# An antibody Fv against a bacterial glycosyl-hydrolase 97 domain protein

The target is a bacterial glycosyl-hydrolase 97 C-terminal oligomerisation domain-containing protein.

Target sequence (residues cited without a prefix): MNLLANPCREMIKSIPSIWDETVVLPPSEIGEVAVFARRSRHTWFLAILNGPSARTIRVPLSFLGPEPYNALLIRDNKDSTAAVNIEKTVLKRDDSPVIELHEGGGFIARFSRK

Starting Fv (heavy chain H: and light chain L:, each numbered sequentially): VH: QVQLQQSGPGLVKPSGTLSLTCAVSGASSLLLGELSWVRQSPGRGLEWIGGIDFAGITVYSPSLKSRVTMSVDQPKNQFSLHLTSVTAADTAVYYCAREEDDDLYWGQGTLVTVSS VL: DIQLTQSPSSLSVSVGDRVTITCRASQAINKYIAWYQQKPGKAPKLLLYAVSYLDSGVPSRFSGSGSGTDFTLTISSLQPEDFATYYCQHQNSESFFGGGTKVEIK

Predicted starting complex, target first:
Amino acid sequence: MNLLANPCREMIKSIPSIWDETVVLPPSEIGEVAVFARRSRHTWFLAILNGPSARTIRVPLSFLGPEPYNALLIRDNKDSTAAVNIEKTVLKRDDSPVIELHEGGGFIARFSRK
Amino acid sequence: QVQLQQSGPGLVKPSGTLSLTCAVSGASSLLLGELSWVRQSPGRGLEWIGGIDFAGITVYSPSLKSRVTMSVDQPKNQFSLHLTSVTAADTAVYYCAREEDDDLYWGQGTLVTVSS
Amino acid sequence: DIQLTQSPSSLSVSVGDRVTITCRASQAINKYIAWYQQKPGKAPKLLLYAVSYLDSGVPSRFSGSGSGTDFTLTISSLQPEDFATYYCQHQNSESFFGGGTKVEIK
């Protein structure tokens, strides 16, 4: 079985590995999907590495501080496995965004606070 | 404190290539924030040229896409703009910008004139 | 492609006036609209992001609202330092600016 290349997966590999804090989040399941957040100072990065099955997961943002965060989201493109969608929004710790993932796909987000 | 210093020639011949560089100081890493170029001309106002996100993805304005490239030189903490086949319509003040930790920082601006 | 149409293109107003500037998108967009103030010879200064959030240090007389295709910037009581040109911007994968609104002294 050959895994398809996914831009999000390659981008996750390029994110620096030295962090102040790393948290593995509850939707994670060994062999199926990895969901983790990493913090450098006041900025959080959320990463999702999906396994061989397409899935939709809800990710609680309770790792964030209580203030609003500017969020830059990089999602799988539903029309092309070689492309991503980039979305800029404001999210808070009480949000639980729904993330759609291709087989072998991924998601990354950066949260910066005000 | 993050500071952006622009460099590059202010005069470019028609059909030539406009090339600008933005040096970033005081930032932790170029690719932990967003980088962009914006220009402003009297007849067109502010125009976003393109940007590079924290994951290194480059996106260009649809109207300039065929003529523009942007690149990052991480060891030098610099990013660059190249715009080919310029005409008088490309005469503008060019700004680089960086978003880091909710703050938006601008370069000083560079007037580039396209003239024979 | 999304186009942003600002209106009016210019205003002649007095200190103390309430100023409203509109930004209309050519199609419905998400709520990431930013507003900038620019004075001659200076880079733009961010005022609001995500429709209604004030940037740090921006006076509370500035406010923003809107959804779908229609967004507004309001200055509740214009101050002398508010004479400037104002721009809206939408940003997702691609970014687009409005044409600007020049606010001038009457």

All structures and outcomes here come from a predictive model, and no binding has been measured.

## CDR-H2 and the heavy-chain acids

The first candidate, H:F54V, is disfavored by the calculation. In CDR-H2, the phenylalanine lies across a largely hydrophobic patch of the target's strands, formed by F45, L72, I74, I108, A109 and R110. With valine, the model finds no reliable placement. The smaller side chain probably covers too little of the patch in this background, and the starting Fv remains the parent sequence.

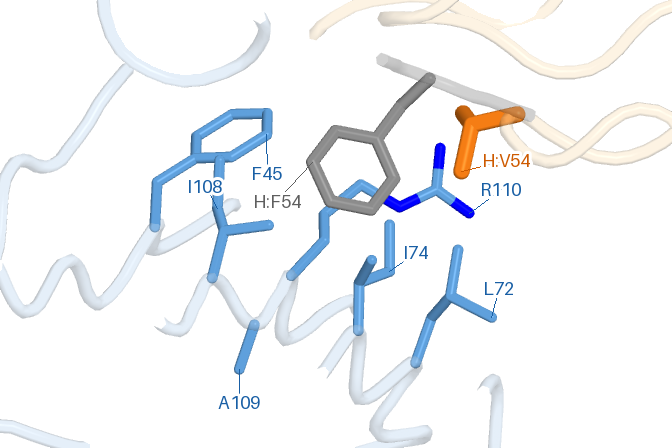
H:F54V beside F45, L72, I74 and I108, with the old side chain gray, the new one orange and target residues blue. Dashes in these pictures mark polar contacts in a single prediction; the text counts only contacts that most of the models share.

Next come H:S29N and H:D53L, a pair the calculation favors. In CDR-H1, the serine has no lasting contact, while the asparagine grazes P16. The aspartate at H:53 only skims L72, I74 and I86, whereas leucine settles against L72 and I86. Replacing a charge beside these nonpolar residues is a plausible benefit, though neither swap is tested alone. Both enter the parent sequence.

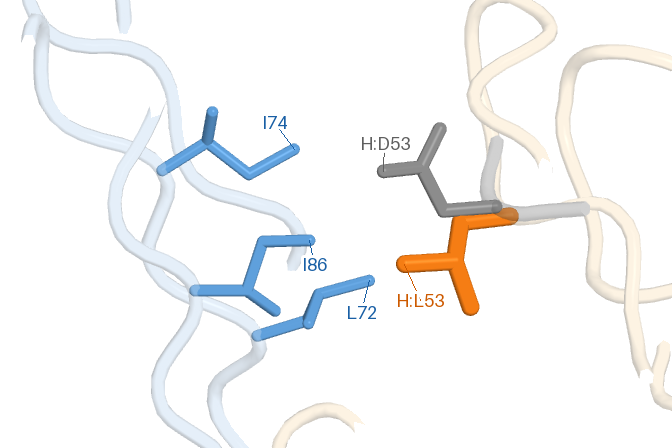
H:D53L with target residues L72, I74 and I86.

Combining H:E34K with L:Y49F is strongly disfavored. In the parent sequence, H:E34 of CDR-H1 forms a salt bridge with K88, and the framework residue L:Y49 rests against R113 and K114. The candidate cannot be placed with confidence. A lysine facing K88 would be expected to repel it, but the lost tyrosine hydroxyl may also matter.

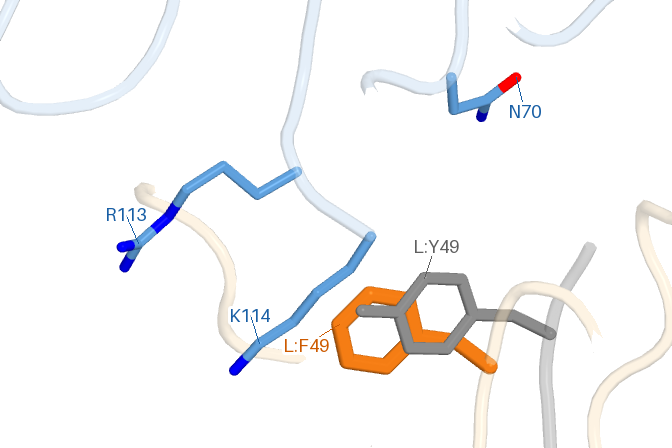
L:Y49F near N70, R113 and K114 of the target.

H:V59M, in CDR-H2, leaves the prediction about the same. The longer methionine leans on I86, which valine hardly reaches, yet the added contact brings no evident gain. Valine stays.

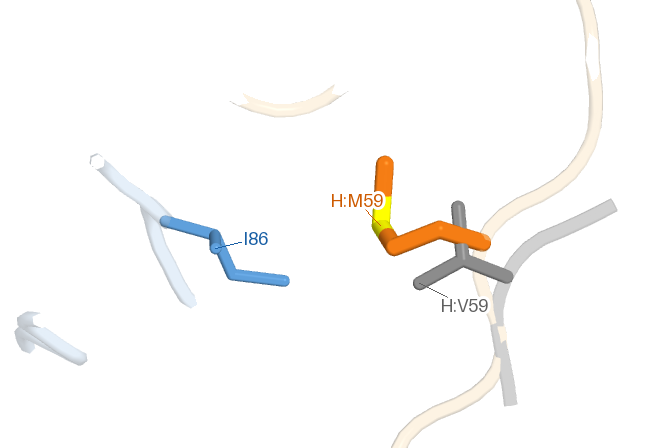
H:V59M next to the target's I86.

A candidate carrying H:E99K and L:Y49K is heavily disfavored by the calculation. It removes the CDR-H3 glutamate that pairs with R110 and the ring that lies against R113 and K114, and no dependable arrangement emerges. Both swaps bring positive charge toward basic target residues, so repulsion at either site could be responsible.

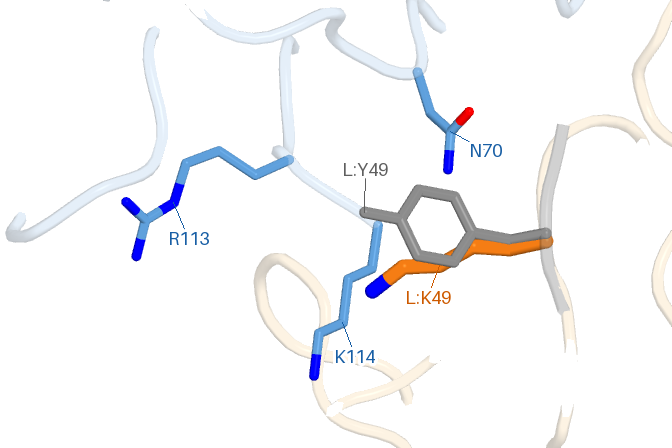
L:Y49K, overlaid on the parent sequence's pose, with N70, R113 and K114.

## The aromatic contacts and CDR-H3

With L:Y32K and L:Y53L, the outcome is essentially unchanged. The CDR-L1 tyrosine meets N70 and K88, and its lysine replacement keeps only K88. In CDR-L2, leucine gives up the contact that L:Y53 makes with P68. The contacts do not explain why these losses cost so little. Neither swap is kept.

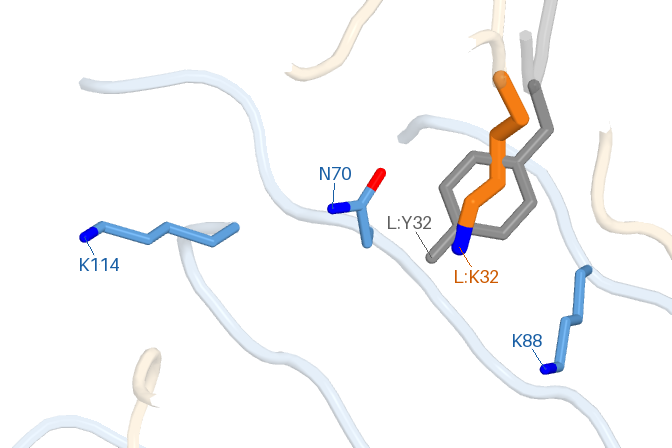
L:Y32K among target residues N70, K88 and K114.

The calculation is indifferent to H:D103H. This CDR-H3 aspartate only brushes K114, and histidine makes no consistent contact. The charge seems dispensable in this pose, and the parent sequence stands.

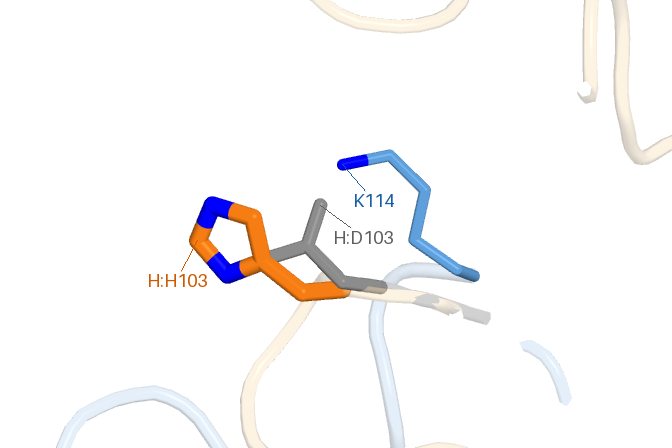
H:D103H and the target's K114.

H:F54V returns alongside L:Y49F, and the pair comes out level with the parent sequence. Valine still reaches F45 and L72 but lets go of I74, I108, A109 and R110. The ring at L:49 shifts from R113 and K114 to N70. Meanwhile H:D102 trades its salt bridge with R113 for hydrogen bonds to N70 and S112, and H:D101 leaves R41.

The cost of valine therefore appears to depend on its surroundings: the neighboring H:L53 or the rearranged contacts may compensate. Tolerance of L:Y49F here also casts suspicion on H:E34K in the earlier pair. This candidate is not carried forward.

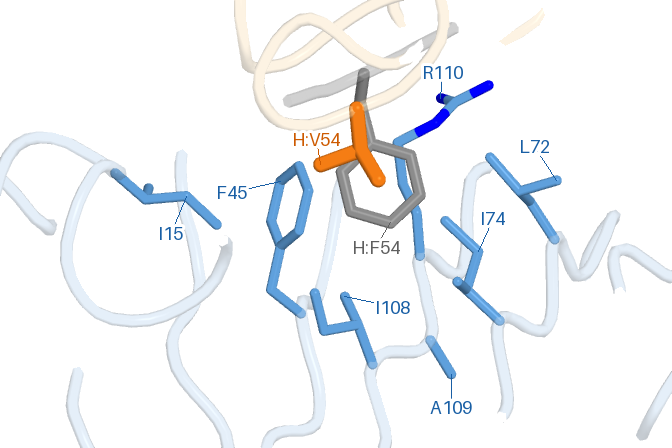
H:F54V with I15, F45, L72, I74 and I108 of the target.

Pairing H:F54P with L:A50E is disfavored by a wide margin. Before the swaps, the phenylalanine spans the hydrophobic patch and the CDR-L2 alanine lightly touches V90. Afterward, the model is unsure where the Fv sits. Proline removes the aromatic ring and may distort CDR-H2, while glutamate puts a charge near a nonpolar residue. Either could do the damage.

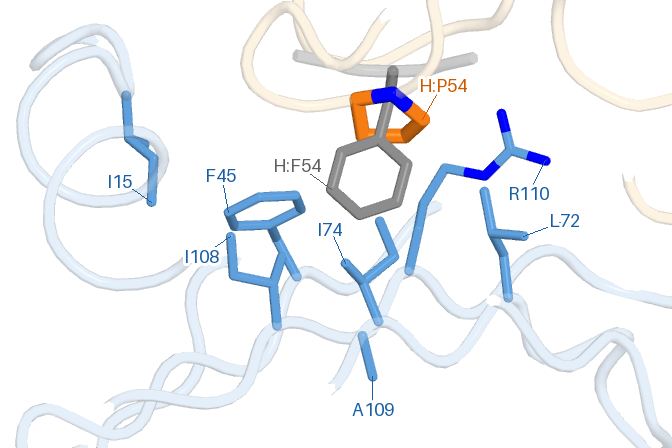
H:F54P at the target surface around F45, L72, I74 and I108.

## The light-chain loops

L:S93L is favored by the calculation and joins the parent sequence. The CDR-L3 serine contacts I86, while leucine reaches both I86 and K88, probably using the hydrocarbon stretch of the lysine as extra nonpolar surface. Farther away, H:D103 gains a salt bridge with R41 and H:F54 loses touch with A109, so the effect may not be purely local.

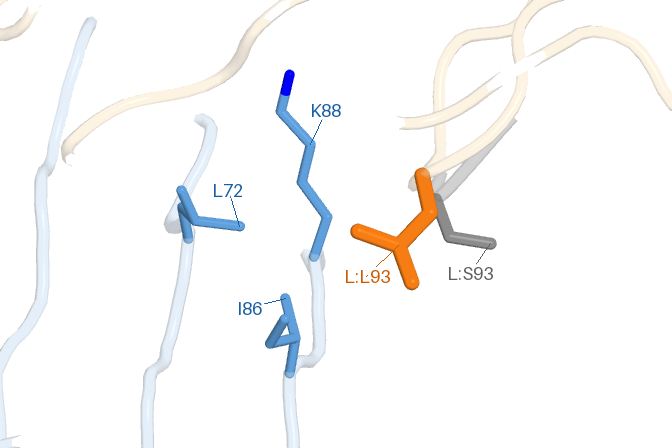
L:S93L with L72, I86 and K88, the old binder overlaid on the new pose.

The single swap L:D55F is sharply disfavored. This CDR-L2 aspartate forms a salt bridge with K114, and phenylalanine finds no stable partner on the target. Other contacts shift too: H:D101 pairs with R41 and H:I57 meets M11, for example, while H:L32 leaves P16 and H:D102 leaves H42. Losing the charge pair is the simplest explanation, and the aspartate stays.

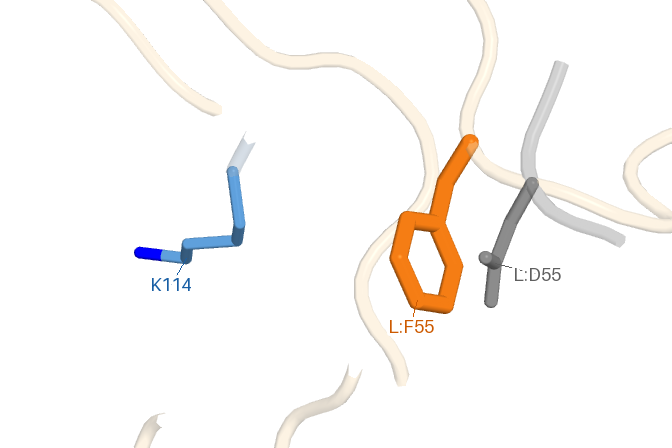
L:D55F beside target residue K114.

For L:Y32F together with L:N92G, the calculation favors the candidate. In the current pose, the tyrosine lies against N70, V90 and K114 and hydrogen-bonds to the K114 backbone. Phenylalanine gives up that bond but extends its contacts to Y69 and R113. Glycine at L:92, like asparagine, only grazes K88, while the adjacent L:Q91 gains a backbone hydrogen bond with N70.

The ring may seat better without its hydroxyl, or glycine may let CDR-L3 adjust. Both swaps pass into the parent sequence, although H:D103 loses its bridge to R41 and L:L46 its contact with K114.

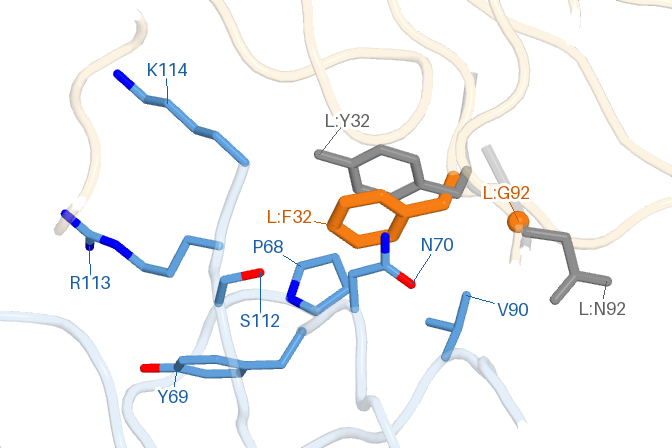
L:Y32F and L:N92G with Y69, N70, V90, R113 and K114.

## The hydrophobic patch and the surface around K114

H:F54M is neither favored nor disfavored. Methionine keeps F45, L72, I74, I108 and R110, missing only I15. This suggests that a large, flexible nonpolar side chain can stand in for the ring. The parent sequence retains phenylalanine.

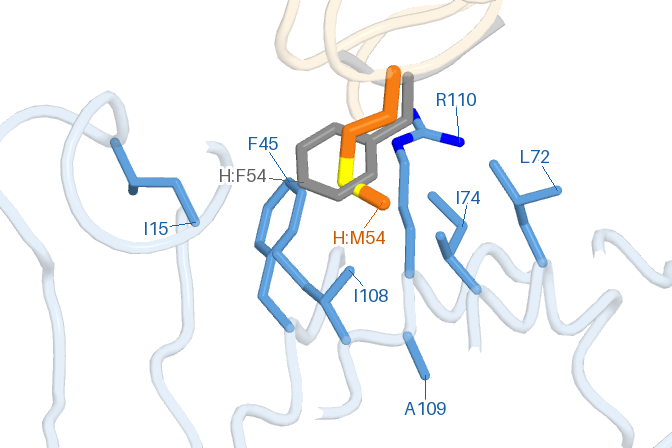
H:F54M amid I15, F45, L72, I74, I108 and R110.

Swapping in H:D102H and L:K31M gives a strongly disfavored candidate. The CDR-H3 aspartate touches H42, forms a salt bridge with R113 and makes a backbone hydrogen bond with K114. Histidine stays against R113 and K114 and bonds to the R113 backbone, but the charge pair is gone.

In CDR-L1, methionine meets V90 and K114 where lysine only skims V90, and the neighboring L:F32 exchanges Y69 for K88 and T89. The lost salt bridge and the shifted ring are both possible causes. Neither swap is kept.

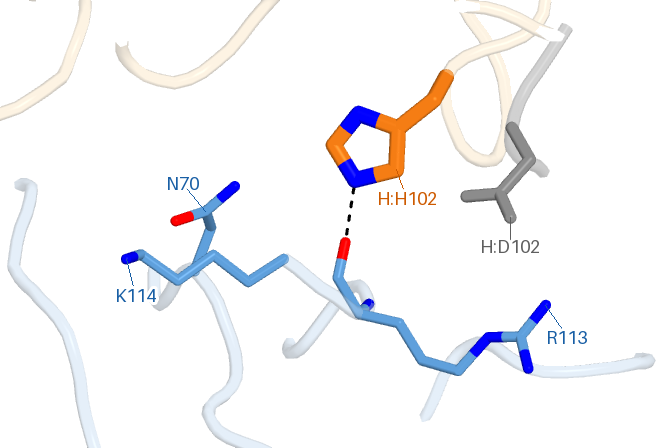
H:D102H with N70, R113 and K114, the old binder overlaid on the new pose.

The reversions L:F32Y and L:L93S are heavily disfavored by the calculation. Tyrosine recovers its bond to the K114 backbone but loses Y69 and R113, while serine leaves I86 and scarcely reaches K88. The bridge from H:E34 to R110, the bond from L:Q91 to N70 and the contact of H:F54 with I15 also disappear. L:G92 is still present, so it apparently cannot sustain the gains alone, though the cost of each reversion is not separated.

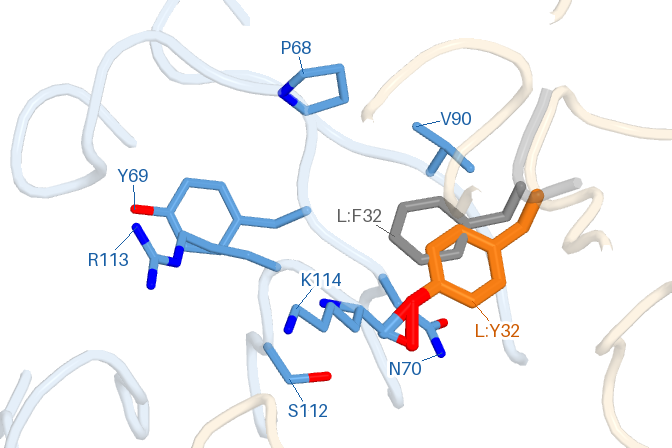
L:F32Y with target residues Y69, N70, V90, R113 and K114.

## The whole interface

The best design carries H:S29N, H:D53L, L:Y32F, L:N92G and L:S93L. The calculation strongly favors it over the starting Fv and models its interface with confidence.

Final sequence: VH: QVQLQQSGPGLVKPSGTLSLTCAVSGASNLLLGELSWVRQSPGRGLEWIGGILFAGITVYSPSLKSRVTMSVDQPKNQFSLHLTSVTAADTAVYYCAREEDDDLYWGQGTLVTVSS VL: DIQLTQSPSSLSVSVGDRVTITCRASQAINKFIAWYQQKPGKAPKLLLYAVSYLDSGVPSRFSGSGSGTDFTLTISSLQPEDFATYYCQHQGLESFFGGGTKVEIK

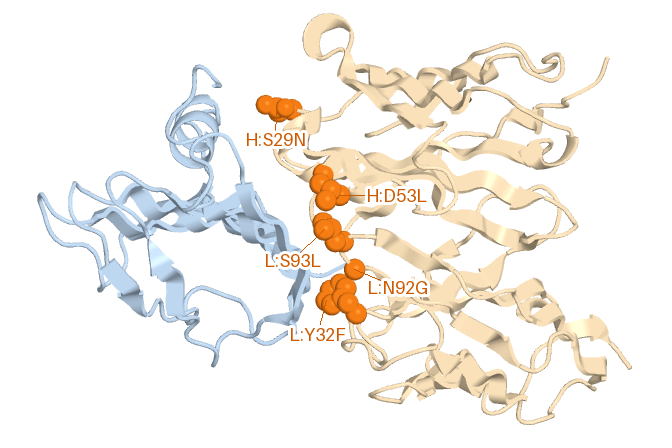
The final complex, with the target pale blue, the binder pale orange and side chains that differ from the start as orange spheres.

The predictions favor nonpolar side chains over the target's strands. That means phenylalanine or methionine at H:54 on the patch around F45 and L72, and leucine at L:93 against I86 and K88. Leucine at H:53 beside L72 and phenylalanine at L:32 near Y69 and V90 fit the same pattern, though each is favored as part of a pair.

Toward the target's basic residues, the predictions favor keeping acids: H:E34 for K88 and R110, H:E99 for R110, H:D102 for R113 and L:D55 for K114. Every candidate that replaces one of these is strongly disfavored, although only L:D55 is changed alone. Extra bulk at H:59 offers no predicted gain. The swaps to avoid are those that remove or reverse these charges and, less certainly, proline at H:54 or new charges at L:49 and L:50.